# Editing a minibinder against an LprI domain protein

The target was a lysozyme inhibitor LprI N-terminal domain-containing protein from Alteromonadaceae.

Target sequence: MLLLAPLASQAAPSAKDIETSCKNASTRSVTYSMCLDEKLKTTQTSYDAWIQSREIELEKVAKDTGRESIIYEFKKSNDFYKQFIESQCRRVFFENQSKGNAADRYRVCKIRQMLSRIEQMEQEAE

Starting minibinder: NPNPTQNALAAAELMQEGGLSPGQQRDAVRIMREQLEAEAAGEAEDELTPEQRMLLEMLIEEAE

The two are predicted to dock like this:
């Protein structure tokens, strides 16, 4: 039973959907950049929640079966993925530093990578 | 959607988090300095808050 995982079966928005939503929703008072920053915070919260839910579930499995490698390898892969996100998206920022929208591209990069990892965790929990 | 102020603030964030190569630090400092110079020249479309400006100045000084 997945007490902490979302039970909704609807497809989560893609990073492209979020970009389009923020472009369509931008106003004088809420800019595209502000919208992306809010979306990143929301995505980060969901990403952290999925990791926590999966850790709780896998800790129980590891304890019940005595196979501690299950939870150890999950935690290790998450550490590497967090490092990958930061490395990849810092590269995007500096590659686009002369274009004026580097910060926006950086935020979209992080959103995209976190959504991809959420999808992996969701599929693994099924 | 150019947003130099947001680029400067993101550069500051990366400087605070650490782990940048020497080249990346130079690039981040340049981005922050360009925003401060544009503001001083009256050429900036958006301006930093006084608190944000102080942060950028502190980070540039620490990097130098």
């Amino acid at each position: 039973m997945l007490l902490l995982a979302p039970l909704a079966s609807q497809a989560a928005p893609s990073a492209k959907d979020i970009e389009t939503s923020c472009k369509n929703a931008s106003t004088r008072s809420v800019t595209y950049s502000m919208c992306l920053d809010e979306k990143l915070k929301t995505t980060q919260t969901s990403y952290d929640a999925w990791i926590q839910s999966r850790e709780i579930e896998l800790e129980k499995v590891a304890k019940d079966t005595g196979r501690e490698s299950i939870i150890y390898e999950f935690k290790k892969s998450n550490d590497f993925y967090k490092q990958f996100i930061e490395s990849q998206c810092r590269r995007v920022f500096f590659e686009n530093q002369s274009k004026g929208n580097a910060a926006d591209r950086y935020r979209v990069c992080k959103i995209r990578q976190m959504l991809s990892r959420i999808e992996q965790m969701e599929q693994e929990a099924e | 959607n150019p947003n130099p102020t947001q680029n400067a603030l993101a550069a500051a964030e990366l400087m605070q988090e650490g782990g940048l190569s020497p080249g990346q630090q130079r690039d981040a400092v340049r981005i922050m300095r360009e925003q401060l110079e544009a503001e001083a020249a009256g050429e900036a479309e958006d301006e930093l808050t006084p608190e944000q400006r102080m942060l950028l100045e502190m980070l540039i000084e620490e990097a130098e």

All structures and binding effects here are computed estimates, and only experiments could confirm them.

Design 1. The edit N7D changed an asparagine in the binder's first helix that had rested against the target's G100 and hydrogen-bonded to the backbone of G100, A102 and A103. Following N7D, the binder was predicted to hold the target far more tightly, and this design became the incumbent. The aspartate lay against target G100, N101 and A102 and made hydrogen bonds to the backbone of N101, A102 and A103. Those last residues begin a target helix, where backbone NH groups lack their usual partners and carry partial positive charge. A carboxylate probably caps such a site better than a neutral amide of the same size.

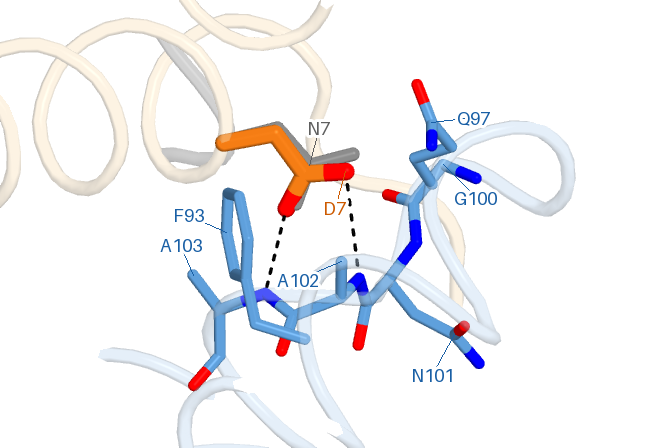
N7D beside target residues G100 to A103, with the old side chain in gray, the new one in orange and the target's residues in blue. Dashes in these pictures mark polar contacts in a single prediction; the discussion ignores those that don't recur across predictions.

Design 2. N3Q lengthened a side chain in the binder's opening loop. The asparagine had formed a hydrogen bond with target S33, while its backbone bonded to that of target G100. The predicted effect on target engagement was a reduction relative to the incumbent, so N3 stayed. Glutamine preserved the backbone bond but lost the one to S33. Since both residues end in an amide, the likely problem was reach, with the extra methylene putting that group out of position.

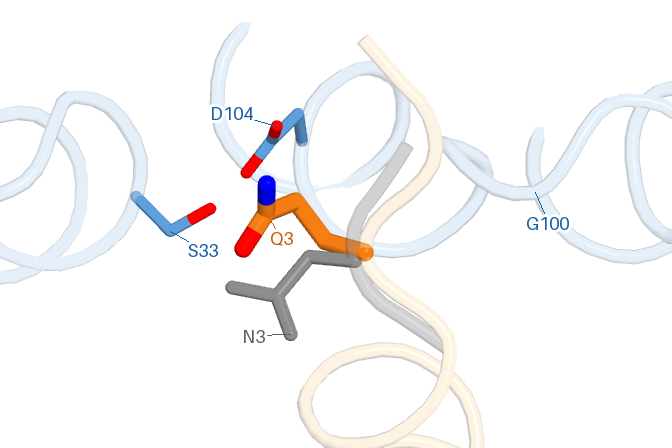
N3Q with target residues S33, G100 and D104.

Design 3. L14H replaced a first-helix leucine that had nestled among the target's R90, F93, F94 and Y106. In the prediction, the change seemed to hurt binding, and the leucine was retained. Histidine still met the three aromatic residues but no longer packed against R90. A flat, polar ring is probably a poorer filler for this largely hydrophobic patch than a branched hydrocarbon, and it costs more to take out of water.

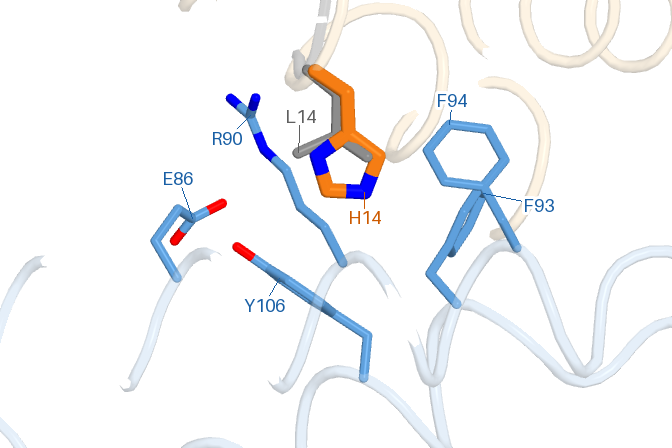
L14H among target residues R90, F93, F94 and Y106.

Design 4. D7L put leucine in place of the binder aspartate that had bonded to the backbone of target N101, A102 and A103. D7L greatly weakened predicted binding and was discarded. The complex could not be modelled with confidence, so there were no reliable new contacts to inspect. Leucine resembles aspartate in shape but cannot accept hydrogen bonds, and it would presumably have covered the target's backbone NH groups without giving them a partner.

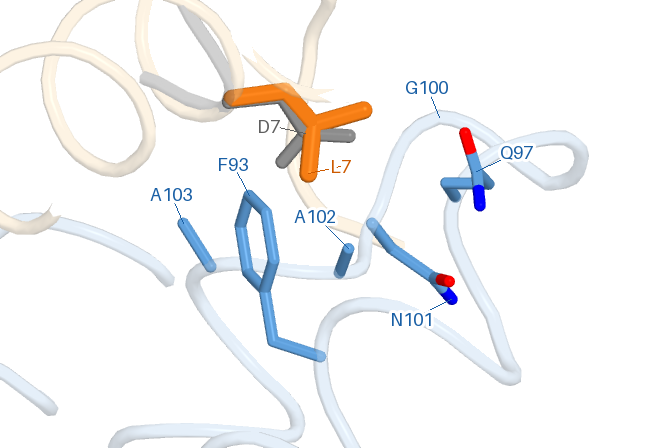
D7L, overlaid on the earlier design's pose, beside target residues G100 to A103.

Design 5. A10M enlarged a first-helix alanine that had touched target F93 and A103. With this edit, the binder was expected to bind more tightly, and it became the new incumbent, carrying N7D and A10M. Methionine kept both contacts and extended to target Y106 and R107. Its long, flexible, nonpolar side chain probably filled space that alanine had left open. The interface also shifted elsewhere: binder I31 gained contact with target Q97, while the hydrogen bonds from binder D7 to the N101 backbone and from binder D27 to Q97 dropped out.

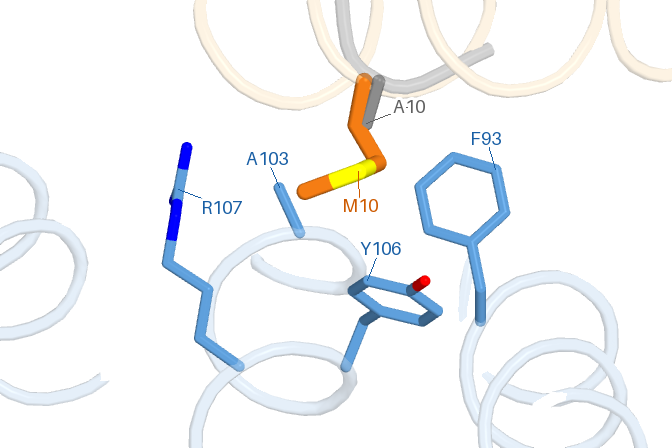
A10M with target residues F93, A103, Y106 and R107.

Design 6. M54A trimmed a methionine in the binder's third helix that had made no lasting contact with the target. Computed target engagement was comparable to the incumbent's, and the edit was not carried forward. The alanine made no steady contact either, so this position appeared to lie outside the binding surface.

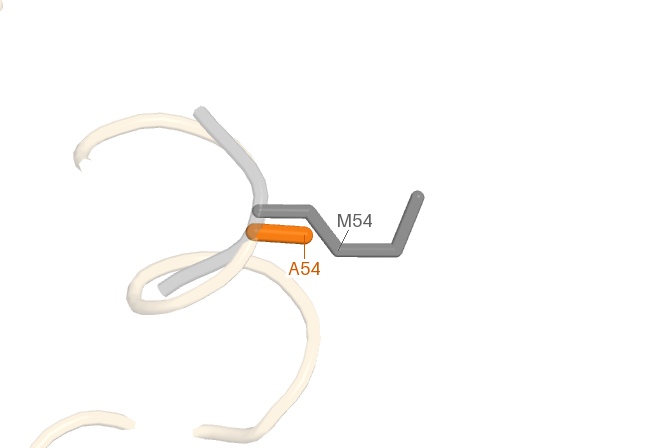
M54A, with no target residue near enough to be drawn.

Design 7. E13K reversed the charge of a first-helix glutamate that had no regular partner on the target. The change seemed to do essentially nothing to predicted binding, and the incumbent stood. Lysine found no partner either. Although position 13 is next to the binder's L14 in sequence, each step along a helix turns about 100 degrees, which probably left this side chain facing solvent.

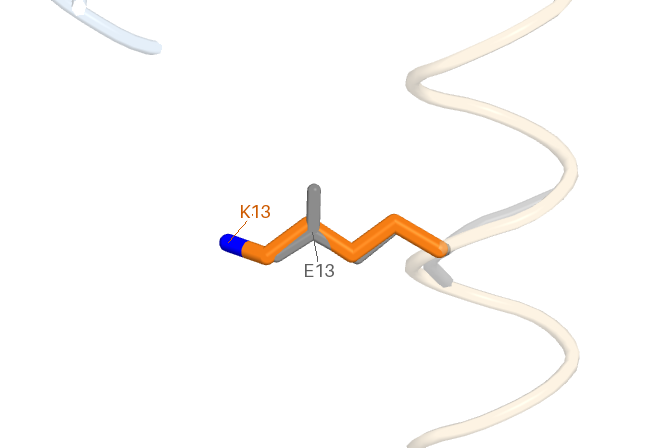
E13K, with no target residue within drawing range.

Design 8. R30Y exchanged an arginine in the binder's second helix, which had hydrogen-bonded to target Q97, for tyrosine. R30Y had no appreciable effect on modelled binding, so the arginine remained. The tyrosine only grazed Q97, and binder D7 recovered its bond to the target's N101 backbone. The arginine's bond may have been worth little, as is common where water can readily substitute, or the two changes may have offset each other.

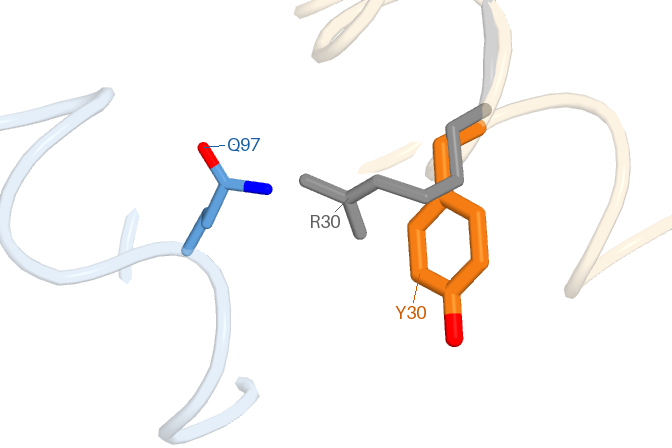
R30Y next to target residue Q97.

Design 9. E17Y replaced a first-helix glutamate that had formed a salt bridge with target R90 while sitting near the like-charged target E86. Following the edit, the binder was predicted to bind far less tightly, and the incumbent was kept. Tyrosine lay against R90, with neither the salt bridge nor the charge conflict. The lost ion pair was one possible cause. Another was that the bulky ring sat poorly beside an arginine that also served other binder residues. This design alone could not separate the two.

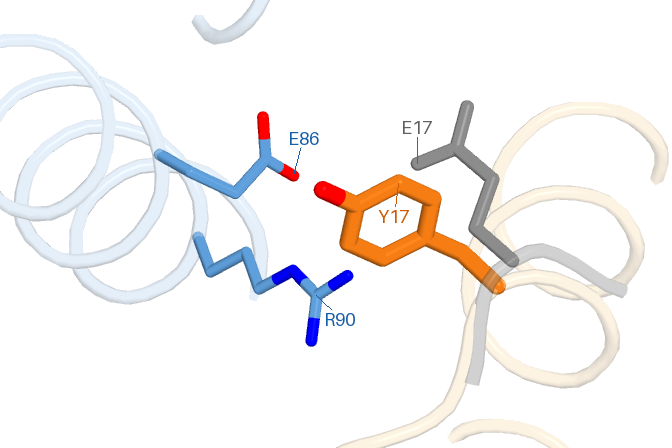
E17Y with target residues E86 and R90.

Design 10. L20Y changed a leucine in the loop between the binder's first two helices, where it had leaned on target R90 and F94. Predicted engagement was sharply reduced relative to the incumbent, and L20 stayed. Tyrosine kept contact with F94 but lost R90, and the return of binder D7's bond to the target's N101 backbone did not make up the difference. The longer, rigid ring probably could not settle into the space that leucine had occupied between the two target side chains.

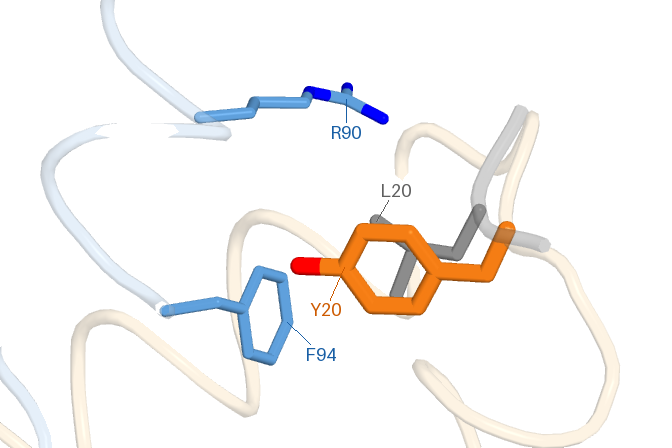
L20Y with target residues R90 and F94.

Design 11. D7S shortened the binder aspartate that had packed against target G100, N101 and A102 and bonded to the backbone of A102 and A103. The change seemed to hurt predicted binding badly, and it was dropped. Serine merely brushed target F93 and G100 to A103, with no steady hydrogen bonds. Elsewhere, target Q97 swapped its hydrogen-bond partner from binder R30 to binder D27. Serine often caps helices within a single chain, but here its neutral hydroxyl was probably on too short a stalk to do so across the interface.

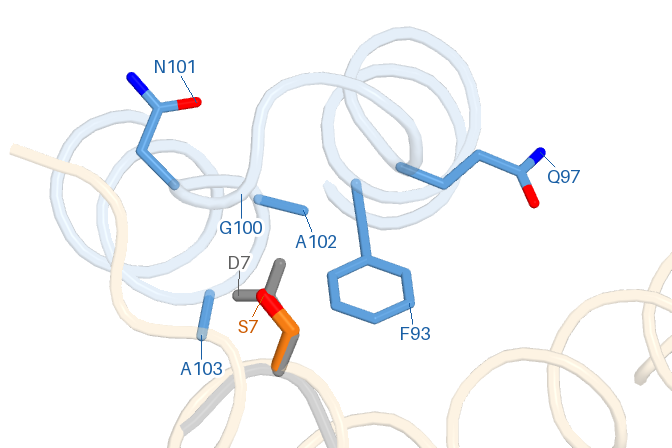
D7S beside target residues F93 and G100 to A103.

Design 12. E34R reversed the charge of a second-helix glutamate that had made no consistent contact with the target. E34R improved predicted binding, so it joined N7D and A10M in a new incumbent. The arginine itself came only into glancing contact with target Q97, while binder D27 regained its hydrogen bond to that residue. It may have helped organize this edge of the interface or improved the local charge balance, but the contacts did not clearly explain the gain.

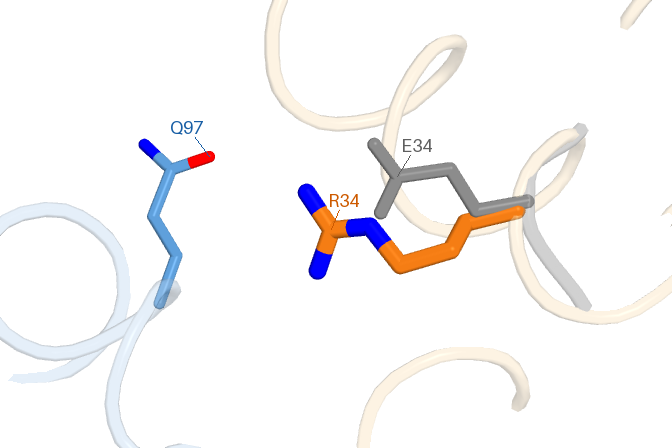
E34R near target residue Q97.

Design 13. P2S replaced a proline in the binder's opening loop that had rested on target G100. After the edit, the binder was expected to bind about as tightly as the incumbent, which was left unchanged. Serine made only light contact with target K99 and G100. Neither the proline's packing nor its rigidity seemed to matter much so close to the end of the chain.

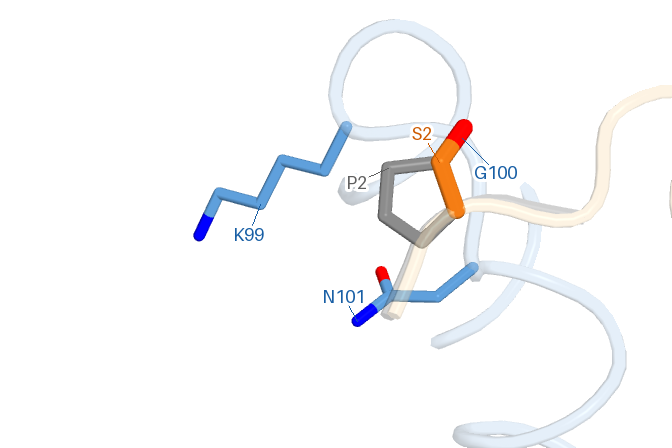
P2S with target residues K99, G100 and N101.

Design 14. M58K put a charge on the binder's third helix, at a methionine that had not engaged the target in any steady way. The computed effect on engagement was negligible, and the edit was set aside. Lysine also stayed clear of the target. Together with M54A, this suggested that this stretch of the helix had no direct role in recognition.

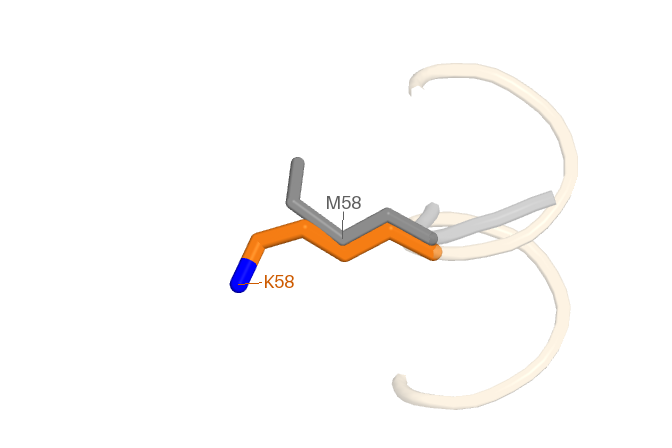
M58K, with no target residue close enough to show.

Design 15. Q16L swapped a polar residue for a hydrophobic one in the binder's first helix, where the glutamine had lacked any stable target contact. The change seemed to make no real difference to predicted binding, so Q16 remained. Leucine gained no steady contact. A hydrophobic side chain generally helps an interface when it is buried against something, and this one apparently had no target surface within reach.

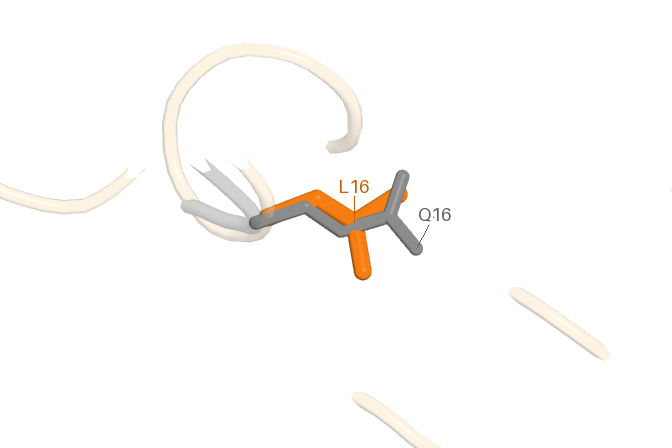
Q16L, with no target residue nearby to draw.

Design 16. D7E added a methylene to the binder aspartate that had sat against target G100 to A102 and bonded to the A102 and A103 backbone. D7E severely weakened modelled binding and was not kept. Glutamate packed against target F93 and A102 and bonded to the G100 backbone, giving up the bonds to the start of the helix. Binder N3 also lost its bond to target S33, while binder R34 gained one to target S98. Negative charge alone was evidently insufficient, and the longer side chain probably could not put its carboxylate where aspartate had.

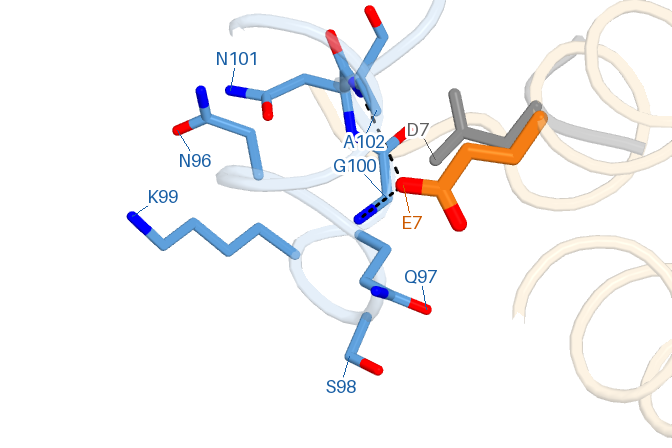
D7E beside target residues N96 to A102.

Design 17. N1H changed the binder's first residue, which had only skimmed target N101 and D104. Following N1H, the binder was predicted to bind about as well as the incumbent, and the asparagine was kept. Histidine packed against target Y32 instead. Chain ends tend to be mobile, which may be why a new contact there brought no clear benefit.

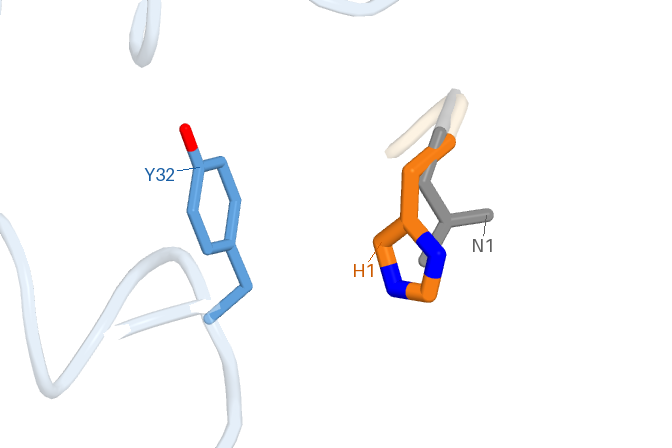
N1H next to target residue Y32.

Design 18. D7S was tried again, now on the incumbent carrying E34R, in which the aspartate had still bonded to the backbone of target A102 and A103. Predicted engagement was greatly reduced, and D7 stayed. Serine made only faint contact with target F93, G100, A102 and A103, and binder D27 lost its hydrogen bond to target Q97. That bond had appeared in the earlier serine design, so the shared loss of the backbone bonds at position 7 was the likelier cause of both results.

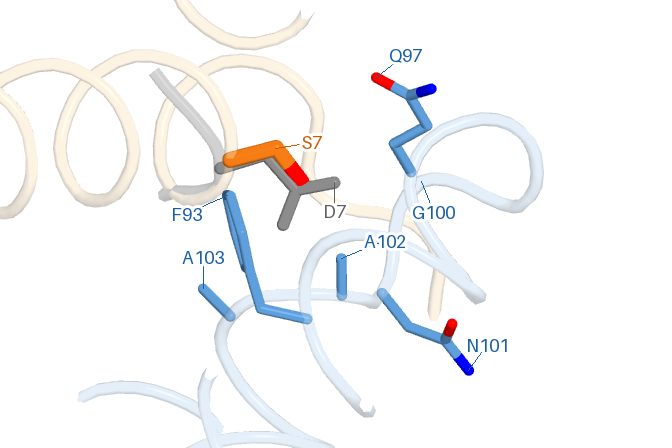
D7S in the binder carrying E34R, beside target residues F93 and G100 to A103.

Design 19. E17S put a small, neutral residue in place of the binder glutamate that had paired with target R90 near target E86. The change seemed to leave predicted binding much as it was, and the incumbent held. Serine scarcely reached R90, so the salt bridge appeared dispensable, perhaps because repulsion from E86 had been cancelling much of its benefit. This made tyrosine's bulk a more plausible explanation for the E17Y result than the lost charge alone.

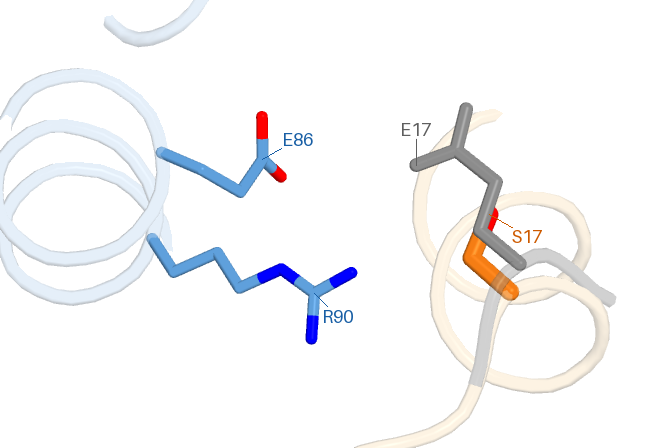
E17S with target residues E86 and R90.

The best design overall was design 12, which combined N7D, A10M and E34R. It was predicted to bind far better than the starting minibinder, with a confidently modelled interface.

Final minibinder: NPNPTQDALMAAELMQEGGLSPGQQRDAVRIMRRQLEAEAAGEAEDELTPEQRMLLEMLIEEAE

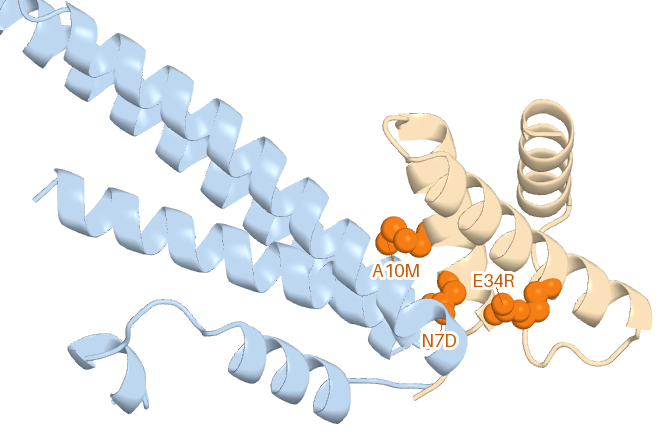
The whole final complex, with the target in pale blue, the binder in pale orange and the side chains that differ from the start as orange spheres.

What this target wanted most, according to the predictions, was aspartate at binder position 7, apparently capping the target helix that begins at N101 to A103. Both charge and length seemed to count, since asparagine, serine, glutamate and leucine all fared far worse. Nearby, the predictions favored asparagine over the longer glutamine at binder position 3, where it bonded to target S33.

The other main site was the target surface formed by R90, F93, F94, A103 and Y106. Here the predictions favored nonpolar, non-aromatic side chains: methionine at binder position 10 and leucine at 14 and 20. Binder A11, Q24, D27, A28 and I31 also packed against F93 or F94, though they were never varied. Arginine was preferred to glutamate at binder position 34, near target Q97, for reasons that remained unclear.

The predictions argued against histidine at binder position 14 and strongly against tyrosine at 17 or 20, all beside target R90, although position 17 accepted either glutamate or serine. The edits tried at binder positions 1, 2, 13, 16, 30, 54 and 58 made little computed difference, so those looked like the places with the most freedom.